Biochemist: The target is a DinB family protein from Alteribacter, possibly just one domain of it.

Target sequence: MKTDLLTVKYAMQKLLKETFEGPGKNEIYFTDPGPGAGLLETIERINAREASMILPSSQASIAAHVHHTLYHLQVMNAGLLNEDRQVDWSLSWKIHEVDEGTWQAFKSQLKEEYDSFNETLEKIEWTEQQTLYASAALAHCAYHLGSLKQLIAQLP

The 66-residue minibinder starts as: SFFDFFEDFRRNDQGRRLAFRALFTVAEALRGEGDDEKDRLLDEMERALRNRDYELFMRLFREFLQ

Structure prediction before any mutation:
């Protein structure tokens, strides 16, 4: 288990970095190559009007998907720290339209939570539960990376 | 549960594909050498992905982490 714990941390950090920042030049683990491959760059050029549109592949806007990704990551971060947190998944989907100030705040908060999550991965004691929480966060963020790329491709 | 977000995975094949590829990559990274049981679980997980049997994949993934 000790060797698995070091490997677990490394794997999670590398895969989460690929999800948020995109693959390295010679290091692609699971994403498709191309411009804007990570979450942060994928949403960078989207303005609030575009983020508020309802597009063919989802009943939720880009802004709703980003807010939901942020909320889930916050919940998983708290879970990794063994913090009790009341969770209401319907609140994670309450966002529909955003103004520019709110949209910029969501993008900044997602970056900040990603940074905080990496700090958590460095300092926690790894157990099976922590591995499951980190895996859930990774899978969920990877899911929304794929869904956001599809939504952005549908922008006029 | 920690995968309760799967009910949010509606009709987005691209998102599902990336999510489960990421989890399979985690399992591959954690396999270690000379572990026949983990090798078997990885083979079964890969087959589950090819069959789009995501419930089976998650059961195998949980078993793999034990």
């Amino acid at each position: 288990m000790k060797t698995d714990l070091l490997t677990v941390k490394y794997a999670m950090q590398k895969l989460l970095k690929e999800t948020f920042e995109g693959p390295g030049k010679n290091e692609i683990y699971f994403t498709d190559p191309g411009p804007g491959a990570g979450l942060l760059e994928t949403i960078e050029r989207i303005n609030a009007r575009e983020a508020s549109m309802i597009l063919p592949s989802s009943q939720a806007s880009i802004a709703a998907h980003v807010h939901h990704t942020l909320y889930h990551l916050q919940v998983m971060n708290a879970g990794l720290l063994n913090e009790d947190r009341q969770v209401d998944w319907s609140l994670s989907w309450k966002i529909h339209e955003v103004d520019e100030g709110t949209w910029q705040a969501f993008k900044s908060q997602l970056k900040e939570e990603y940074d905080s999550f990496n700090e958590t991965l460095e300092k926690i004691e790894w157990t099976e539960q922590q591995t499951l929480y980190a895996s859930a966060a990774l899978a969920h963020c990877a899911y929304h990376l794929g869904s956001l790329k599809q939504l952005i491709a549908q922008l006029p | 549960s920690f995968f309760d977000f799967f009910e949010d995975f509606r009709r987005n094949d691209q998102g599902r594909r990336l999510a489960f590829r990421a989890l399979f990559t985690v399992a591959e990274a954690l396999r270690g050498e000379g572990d026949d049981e983990k090798d078997r679980l990885l083979d079964e997980m890969e087959r589950a992905l090819r069959n789009r049997d995501y419930e089976l994949f998650m059961r195998l993934f949980r078993e793999f982490l034990q």

Where does it sit?

Structural biologist: On a mostly helical surface. Its second helix lies across target residues including M12, L15, A139 and Y143 and reaches the loop carrying F30 and D32. Its N-terminal segment lies near target A136 and H140, and its fourth helix near T131 and S135. Every structure and outcome here is computed, with nothing measured in an assay.

Biochemist: With the starting design as the reference, what's the likely effect of N12R?

Structural biologist: Likely a large loss in binding. Binder N12, in a loop, rests against target Y143 and S147 and hydrogen-bonds to Q150. Arginine finds no lasting partner, and binder F9 also leaves target H140. The spot may be too tight for a long, positive side chain.

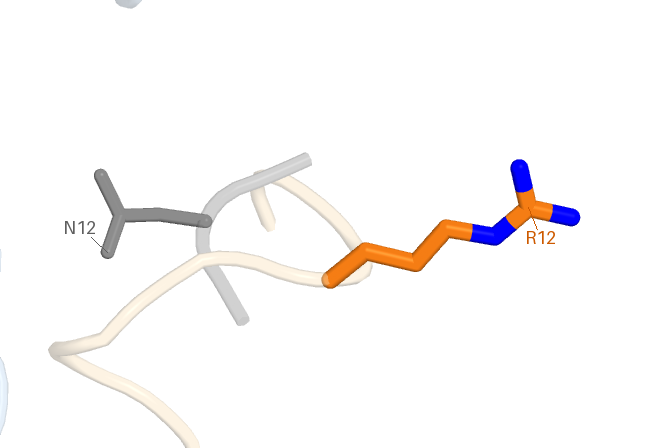
N12R, with the old binder laid onto the new pose, the old side chain gray and the new one orange; target residues, blue in these close-ups, are too distant to appear here. Throughout, dashed lines are the polar contacts of just the one model drawn; only those that persist from model to model count as bonds in the text.

Biochemist: What would you expect R21V to do to binding?

Structural biologist: Probably weaken it greatly. From the second helix, binder R21 lies against target F30, hydrogen-bonds to its backbone and forms a salt bridge with D32. Valine only grazes F30, and binder L18 loses target L145. Despite new contacts elsewhere, a short, branched, nonpolar residue seems a poor match for this loop.

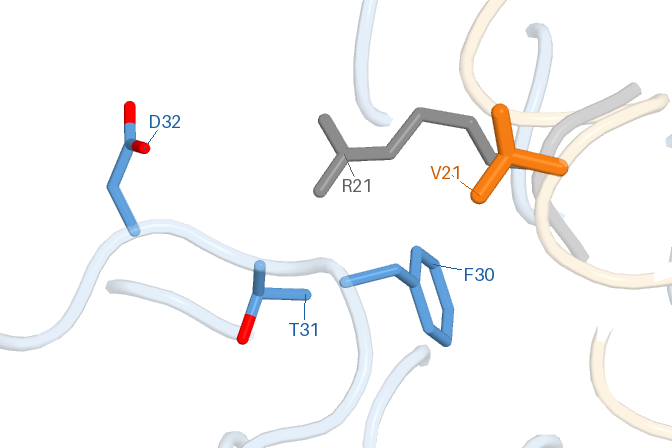
R21V with target F30, T31 and D32.

Biochemist: Does E33K improve binding?

Structural biologist: Yes, in the prediction, and this mutant becomes the reference. Neither side chain holds a steady target contact from this loop position, so the effect looks indirect. Binder V26 gains target A11, binder D35 reaches M1 and binder K38 hydrogen-bonds to T3, while binder L65 loses L132. Reversing the charge may help this region settle against the target's N-terminus.

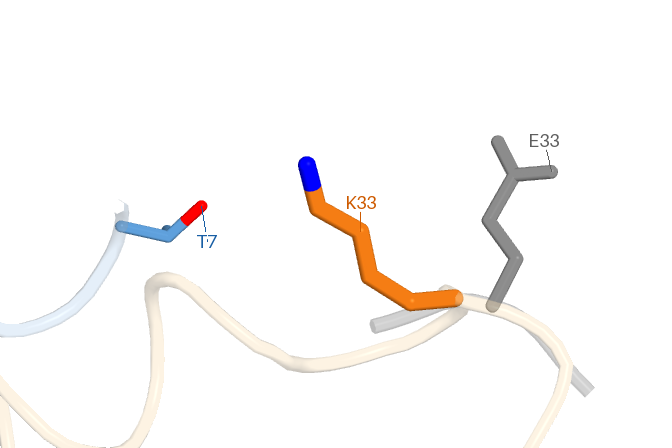
E33K with target T7.

Biochemist: What's the likely effect of R17E/K38L/L65R?

Structural biologist: Likely a loss in binding. Binder position 17 gives up its salt bridge to target D32, which would tend to repel a glutamate. Leucine at 38 cannot keep the hydrogen bond to target T3, and arginine at 65 trades target T3 and T131 for L132. Any of these could contribute.

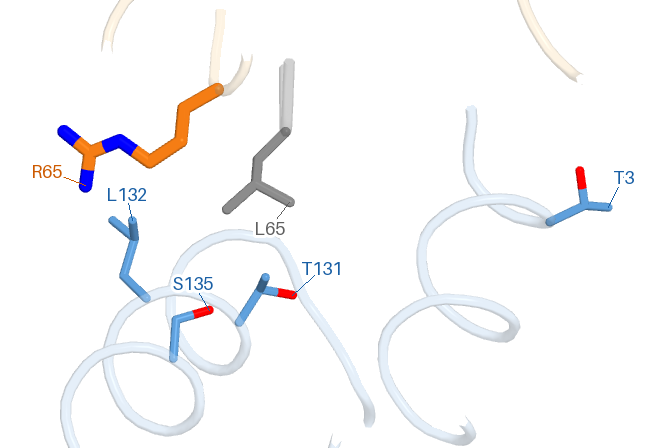
L65R with target T3, T131, L132 and S135.

Biochemist: What should F9V do to binding?

Structural biologist: Probably nothing. Binder F9, in a loop, lies against target H140 and Y143, whereas valine makes no steady contact. Those ring contacts appear dispensable, and the reference keeps F9.

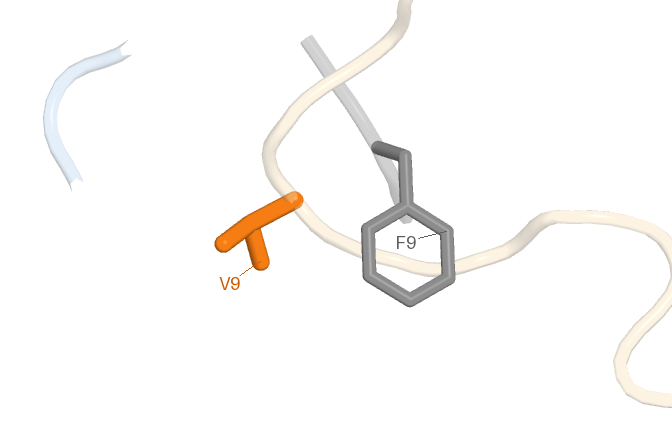
F9V, with the old binder laid onto the new pose and no target residue near enough to draw.

Biochemist: Does Q66E help binding?

Structural biologist: No, it's predicted to be roughly neutral. The binder's terminal Q66 only brushes target T3 and E128. Glutamate puts a like charge near E128, but a mobile chain end can plausibly accommodate that.

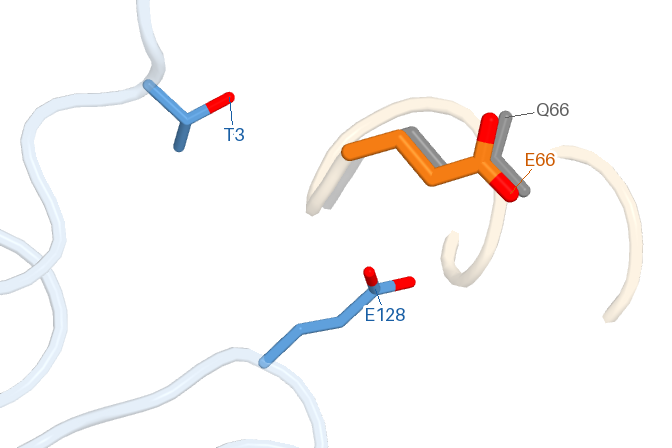
Q66E with target T3 and E128.

Biochemist: What's the likely effect of F2P/F6L/L65F?

Structural biologist: Likely no real change. Proline at binder position 2 keeps target A136 and adds M76 and Y133. Position 6, in the first helix, has no steady contact either way. Phenylalanine at 65 stays on target T131 and reaches V8, but backbone hydrogen bonds to T3 disappear. Gains and losses may cancel, and none of these changes is kept from this mutant.

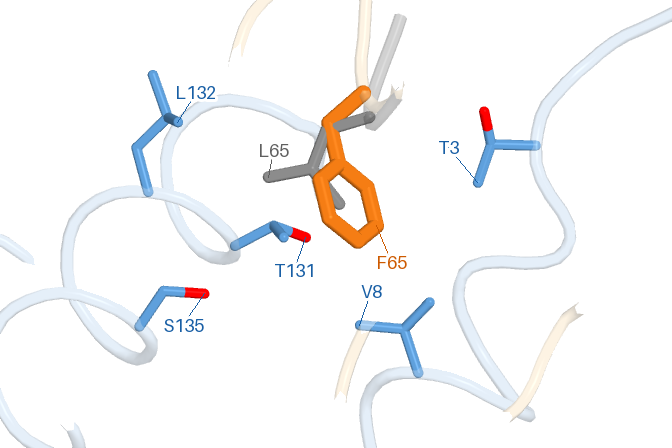
L65F with target T3, V8, T131, L132 and S135.

Biochemist: What would you expect from L30V?

Structural biologist: Probably no difference in binding. Binder L30, late in the second helix, covers target T7 and V8. The shorter valine keeps T7 while binder V26 picks up V8, which may compensate.

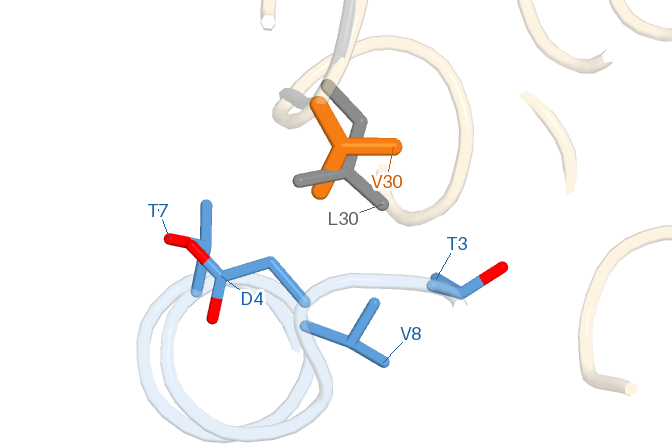
L30V with target T3, D4, T7 and V8.

Biochemist: Does F2P/N12D/A29L improve binding?

Structural biologist: Yes, it's predicted to, and all three changes join E33K in the reference. Binder P2 touches target Y133 as well as A136. Binder D12 stays against target Y143 and hydrogen-bonds to S147 instead of Q150. Binder A29 hardly reached the target, whereas leucine fits against A11, L15 and Y29.

Filling that largely hydrophobic patch is a plausible benefit, and aspartate keeps the compact, polar shape of asparagine, which arginine lacked. Since the changes arrive together, none can take the credit alone.

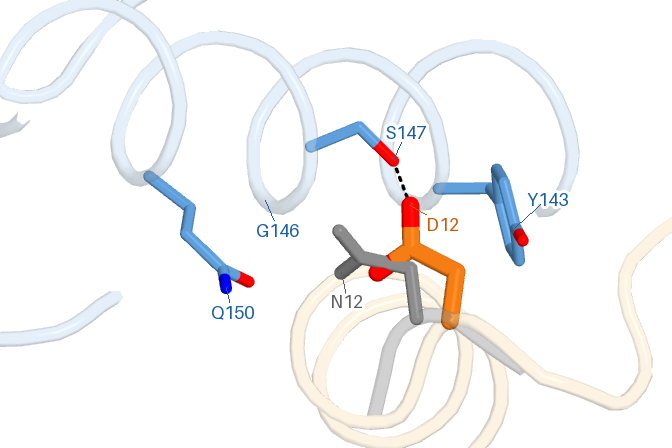
N12D with target Y143, G146, S147 and Q150.

Biochemist: What's the likely effect of V26L?

Structural biologist: Likely no real change in binding. Binder V26, in the second helix, already sits on target M12 and L15. Leucine adds A11 and L138, so there is room for it, but touching more residues brings no evident benefit. Valine stays.

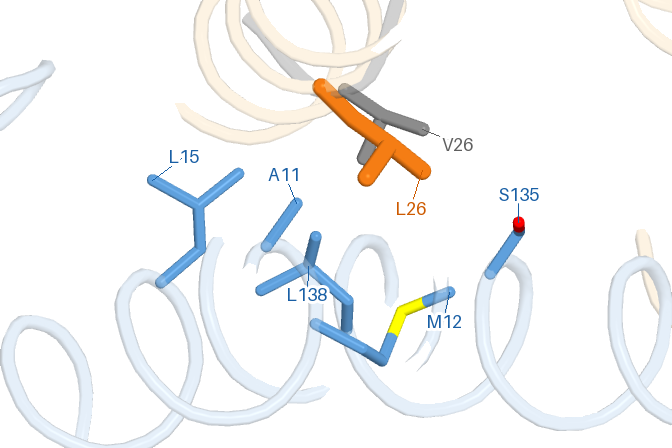
V26L with target A11, M12, L15, S135 and L138.

Biochemist: What would R31K do to binding?

Structural biologist: Probably nothing. The positive charge is preserved, and neither residue engages the target steadily from this end of the binder's second helix.

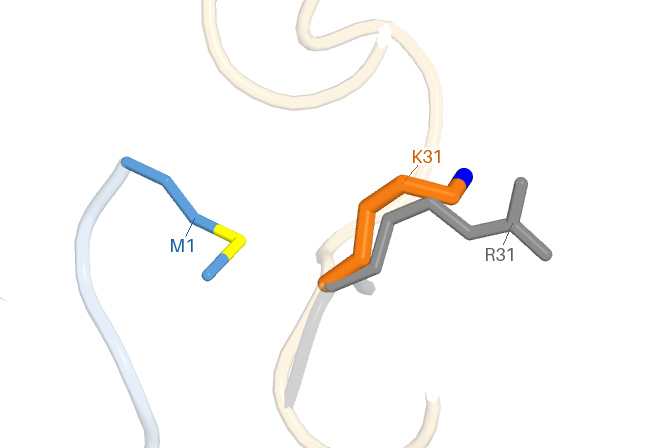
R31K with target M1.

Biochemist: Does F6L/L18K/L65F strengthen binding?

Structural biologist: No, predicted binding is much worse. Binder L18, in the second helix, nestles against target F30 and L145. Lysine leaves L145 and bonds to the F30 backbone and D32, while binder R17 and R21 lose their polar links to that loop. Position 6 loses only glancing contacts, and position 65 swaps target L132 for T3.

F6L and L65F were tolerated alongside F2P on an earlier reference, so suspicion falls on L18K, though it isn't isolated. Lysine may both give up hydrophobic packing and compete with the arginines.

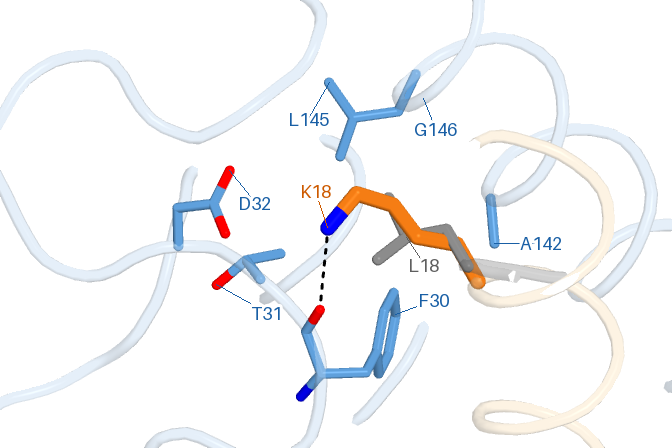
L18K with target F30, T31, D32, A142, L145 and G146.

Biochemist: What's the likely effect of R21K/E44Q/R62Y?

Structural biologist: Likely no real change. Lysine at binder position 21 still lies on target F30, without the hydrogen bond or salt bridge. Position 44, in the third helix, stays out of contact, and tyrosine at 62, in the fourth, settles on target L132. Either R21's polar bonds are dispensable or the other changes make up for them.

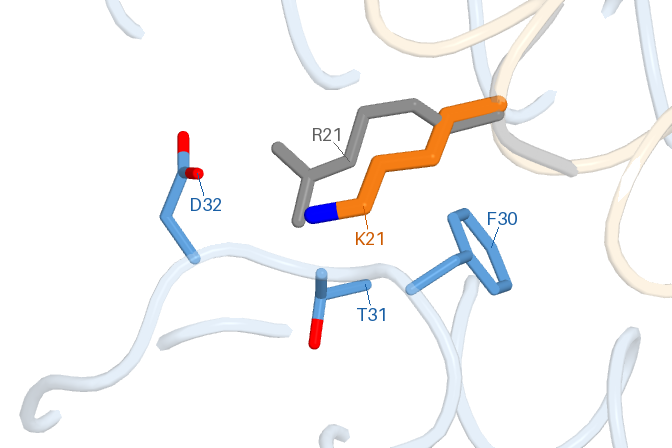
R21K with target F30, T31 and D32.

Biochemist: What do you expect F3H/F9M/R16S to do?

Structural biologist: Probably weaken binding. Binder F3 covers target S135 and A136, and the more polar histidine lets go of both. In this reference, binder F9 touches target H68, W93, Y143 and H144, but methionine keeps only Y143. Position 16 just skims Y143 before and after. Lost packing near the binder's N-terminus could explain it, though this mutant can't separate the changes.

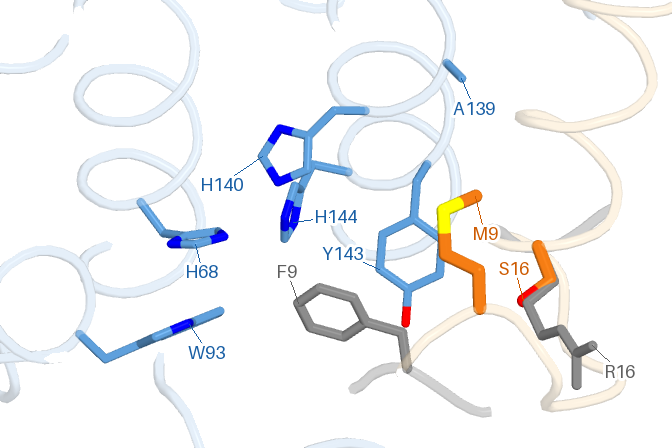
F9M and R16S with target H68, W93, A139, H140, Y143 and H144.

Biochemist: Does F5Y/G15Y/L18W improve binding?

Structural biologist: No, it's predicted to make binding far worse. Binder position 5 moves from target A139 and H140 to H68, W89 and W93, hydrogen-bonding to W93. Tyrosine at 15 lies along target Y143 and G146 and hydrogen-bonds to Q150. Tryptophan at 18 keeps target F30 but loses L145.

Meanwhile, binder P2 loses target A136, and binder F9 loses W93 and its backbone bond to Y143. Together, the larger side chains may push the binder out of a snug fit, despite their new contacts.

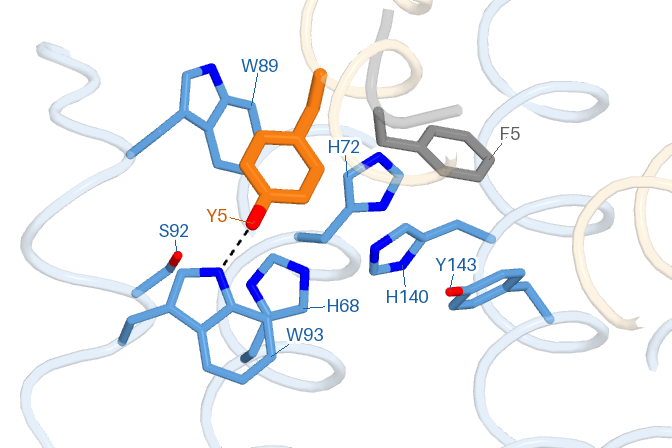
F5Y with target H68, H72, W89, S92, W93, H140 and Y143.

Biochemist: What's the likely effect of F9M alone?

Structural biologist: Likely no real change in binding. Methionine again keeps only target Y143, and binder F5 gains H72. As with valine, the ring proves replaceable in the model. That points to F3H, R16S or the combination as the source of the F3H/F9M/R16S loss, with F3H the more suggestive from its contacts.

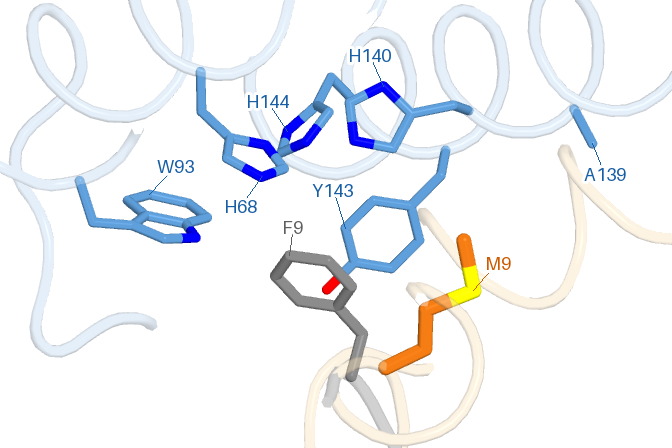
F9M with target H68, W93, A139, H140, Y143 and H144.

Biochemist: What would you expect R31N to do?

Structural biologist: Probably nothing to binding. Asparagine, like arginine and lysine, has no steady target partner at binder position 31, so even the charge seems optional.

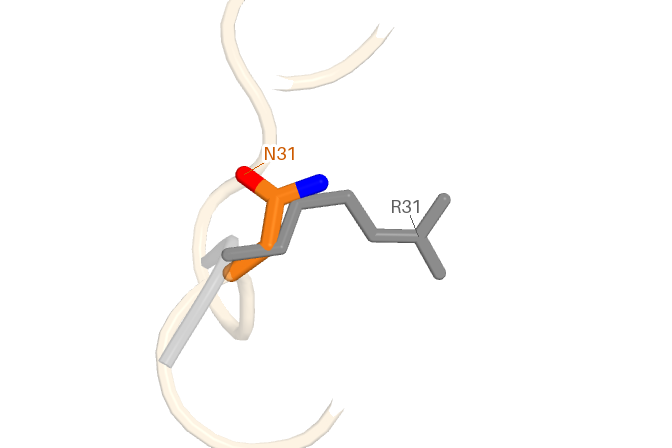
R31N, with no target residue near enough to draw.

Biochemist: Does R21W improve binding?

Structural biologist: No, the prediction is weaker binding. Tryptophan loses the hold binder R21 had on target F30 and D32. Binder R17 also loses its salt bridge to D32, and binder L29 leaves target L15. A bulky, rigid ring may unsettle the neighboring contacts.

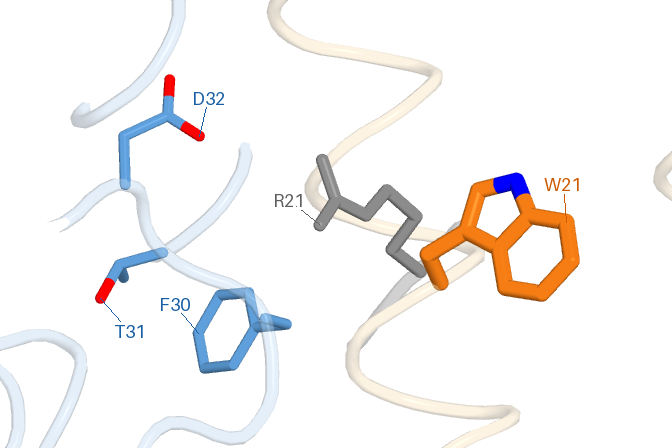
R21W with target F30, T31 and D32.

Biochemist: What's the likely effect of R21Q?

Structural biologist: Likely no real change. Glutamine only brushes target F30, with neither the hydrogen bond nor the salt bridge, so losing those bonds can't by itself explain the valine and tryptophan results. Arginine, lysine and glutamine are all flexible and polar, which may be what suits binder position 21.

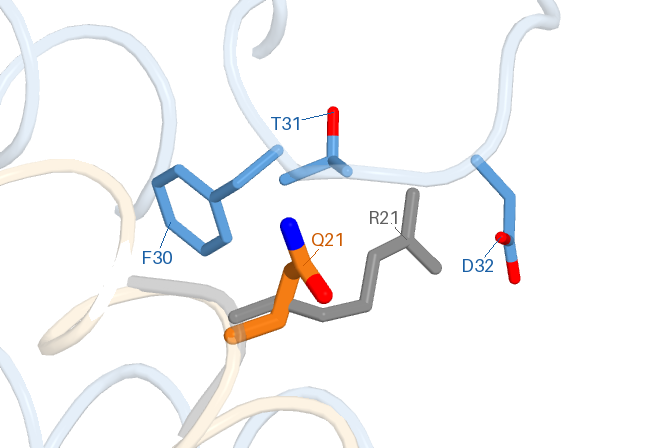
R21Q with target F30, T31 and D32.

Biochemist: Which design is best overall?

Structural biologist: The reference carrying F2P/N12D/A29L/E33K. Its predicted binding is far better than the starting design's, and its interface is modelled with confidence.

Final sequence: SPFDFFEDFRRDDQGRRLAFRALFTVAELLRGKGDDEKDRLLDEMERALRNRDYELFMRLFREFLQ

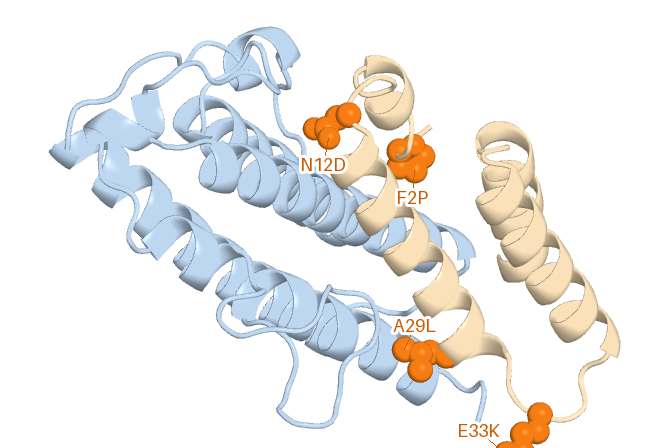
The whole final complex, with the target pale blue, the binder pale orange and side chains that differ from the start as orange spheres.

Biochemist: What does this target want from a binder?

Structural biologist: The predictions favor a hydrophobic face along the second helix. Binder L18, A19, A22 and L23 meet target F30 and the helix running through S135 to L145, while binder T25, V26, L29 and L30 cover target T7, V8, A11, M12, L15 and Y29. Valine and leucine both suit 26 and 30. Binder P2, F3, F5, F61 and L65 extend the packing along target T131 to H140, though their individual contributions aren't established.

At the edges, the predictions favor a short polar residue at 12, near target S147, and a flexible polar one at 21, beside target F30. They prefer lysine to glutamate at 33, and binder R17 pairs with target D32 in the best design. Positions 9, 31 and 66 tolerate the substitutions tried.

They argue against arginine at 12 and valine or tryptophan at 21. Less certainly, since these changes came in combinations, they argue against lysine or tryptophan at 18, histidine at 3, extra bulk at 5 and 15, and R17E/K38L/L65R as a set.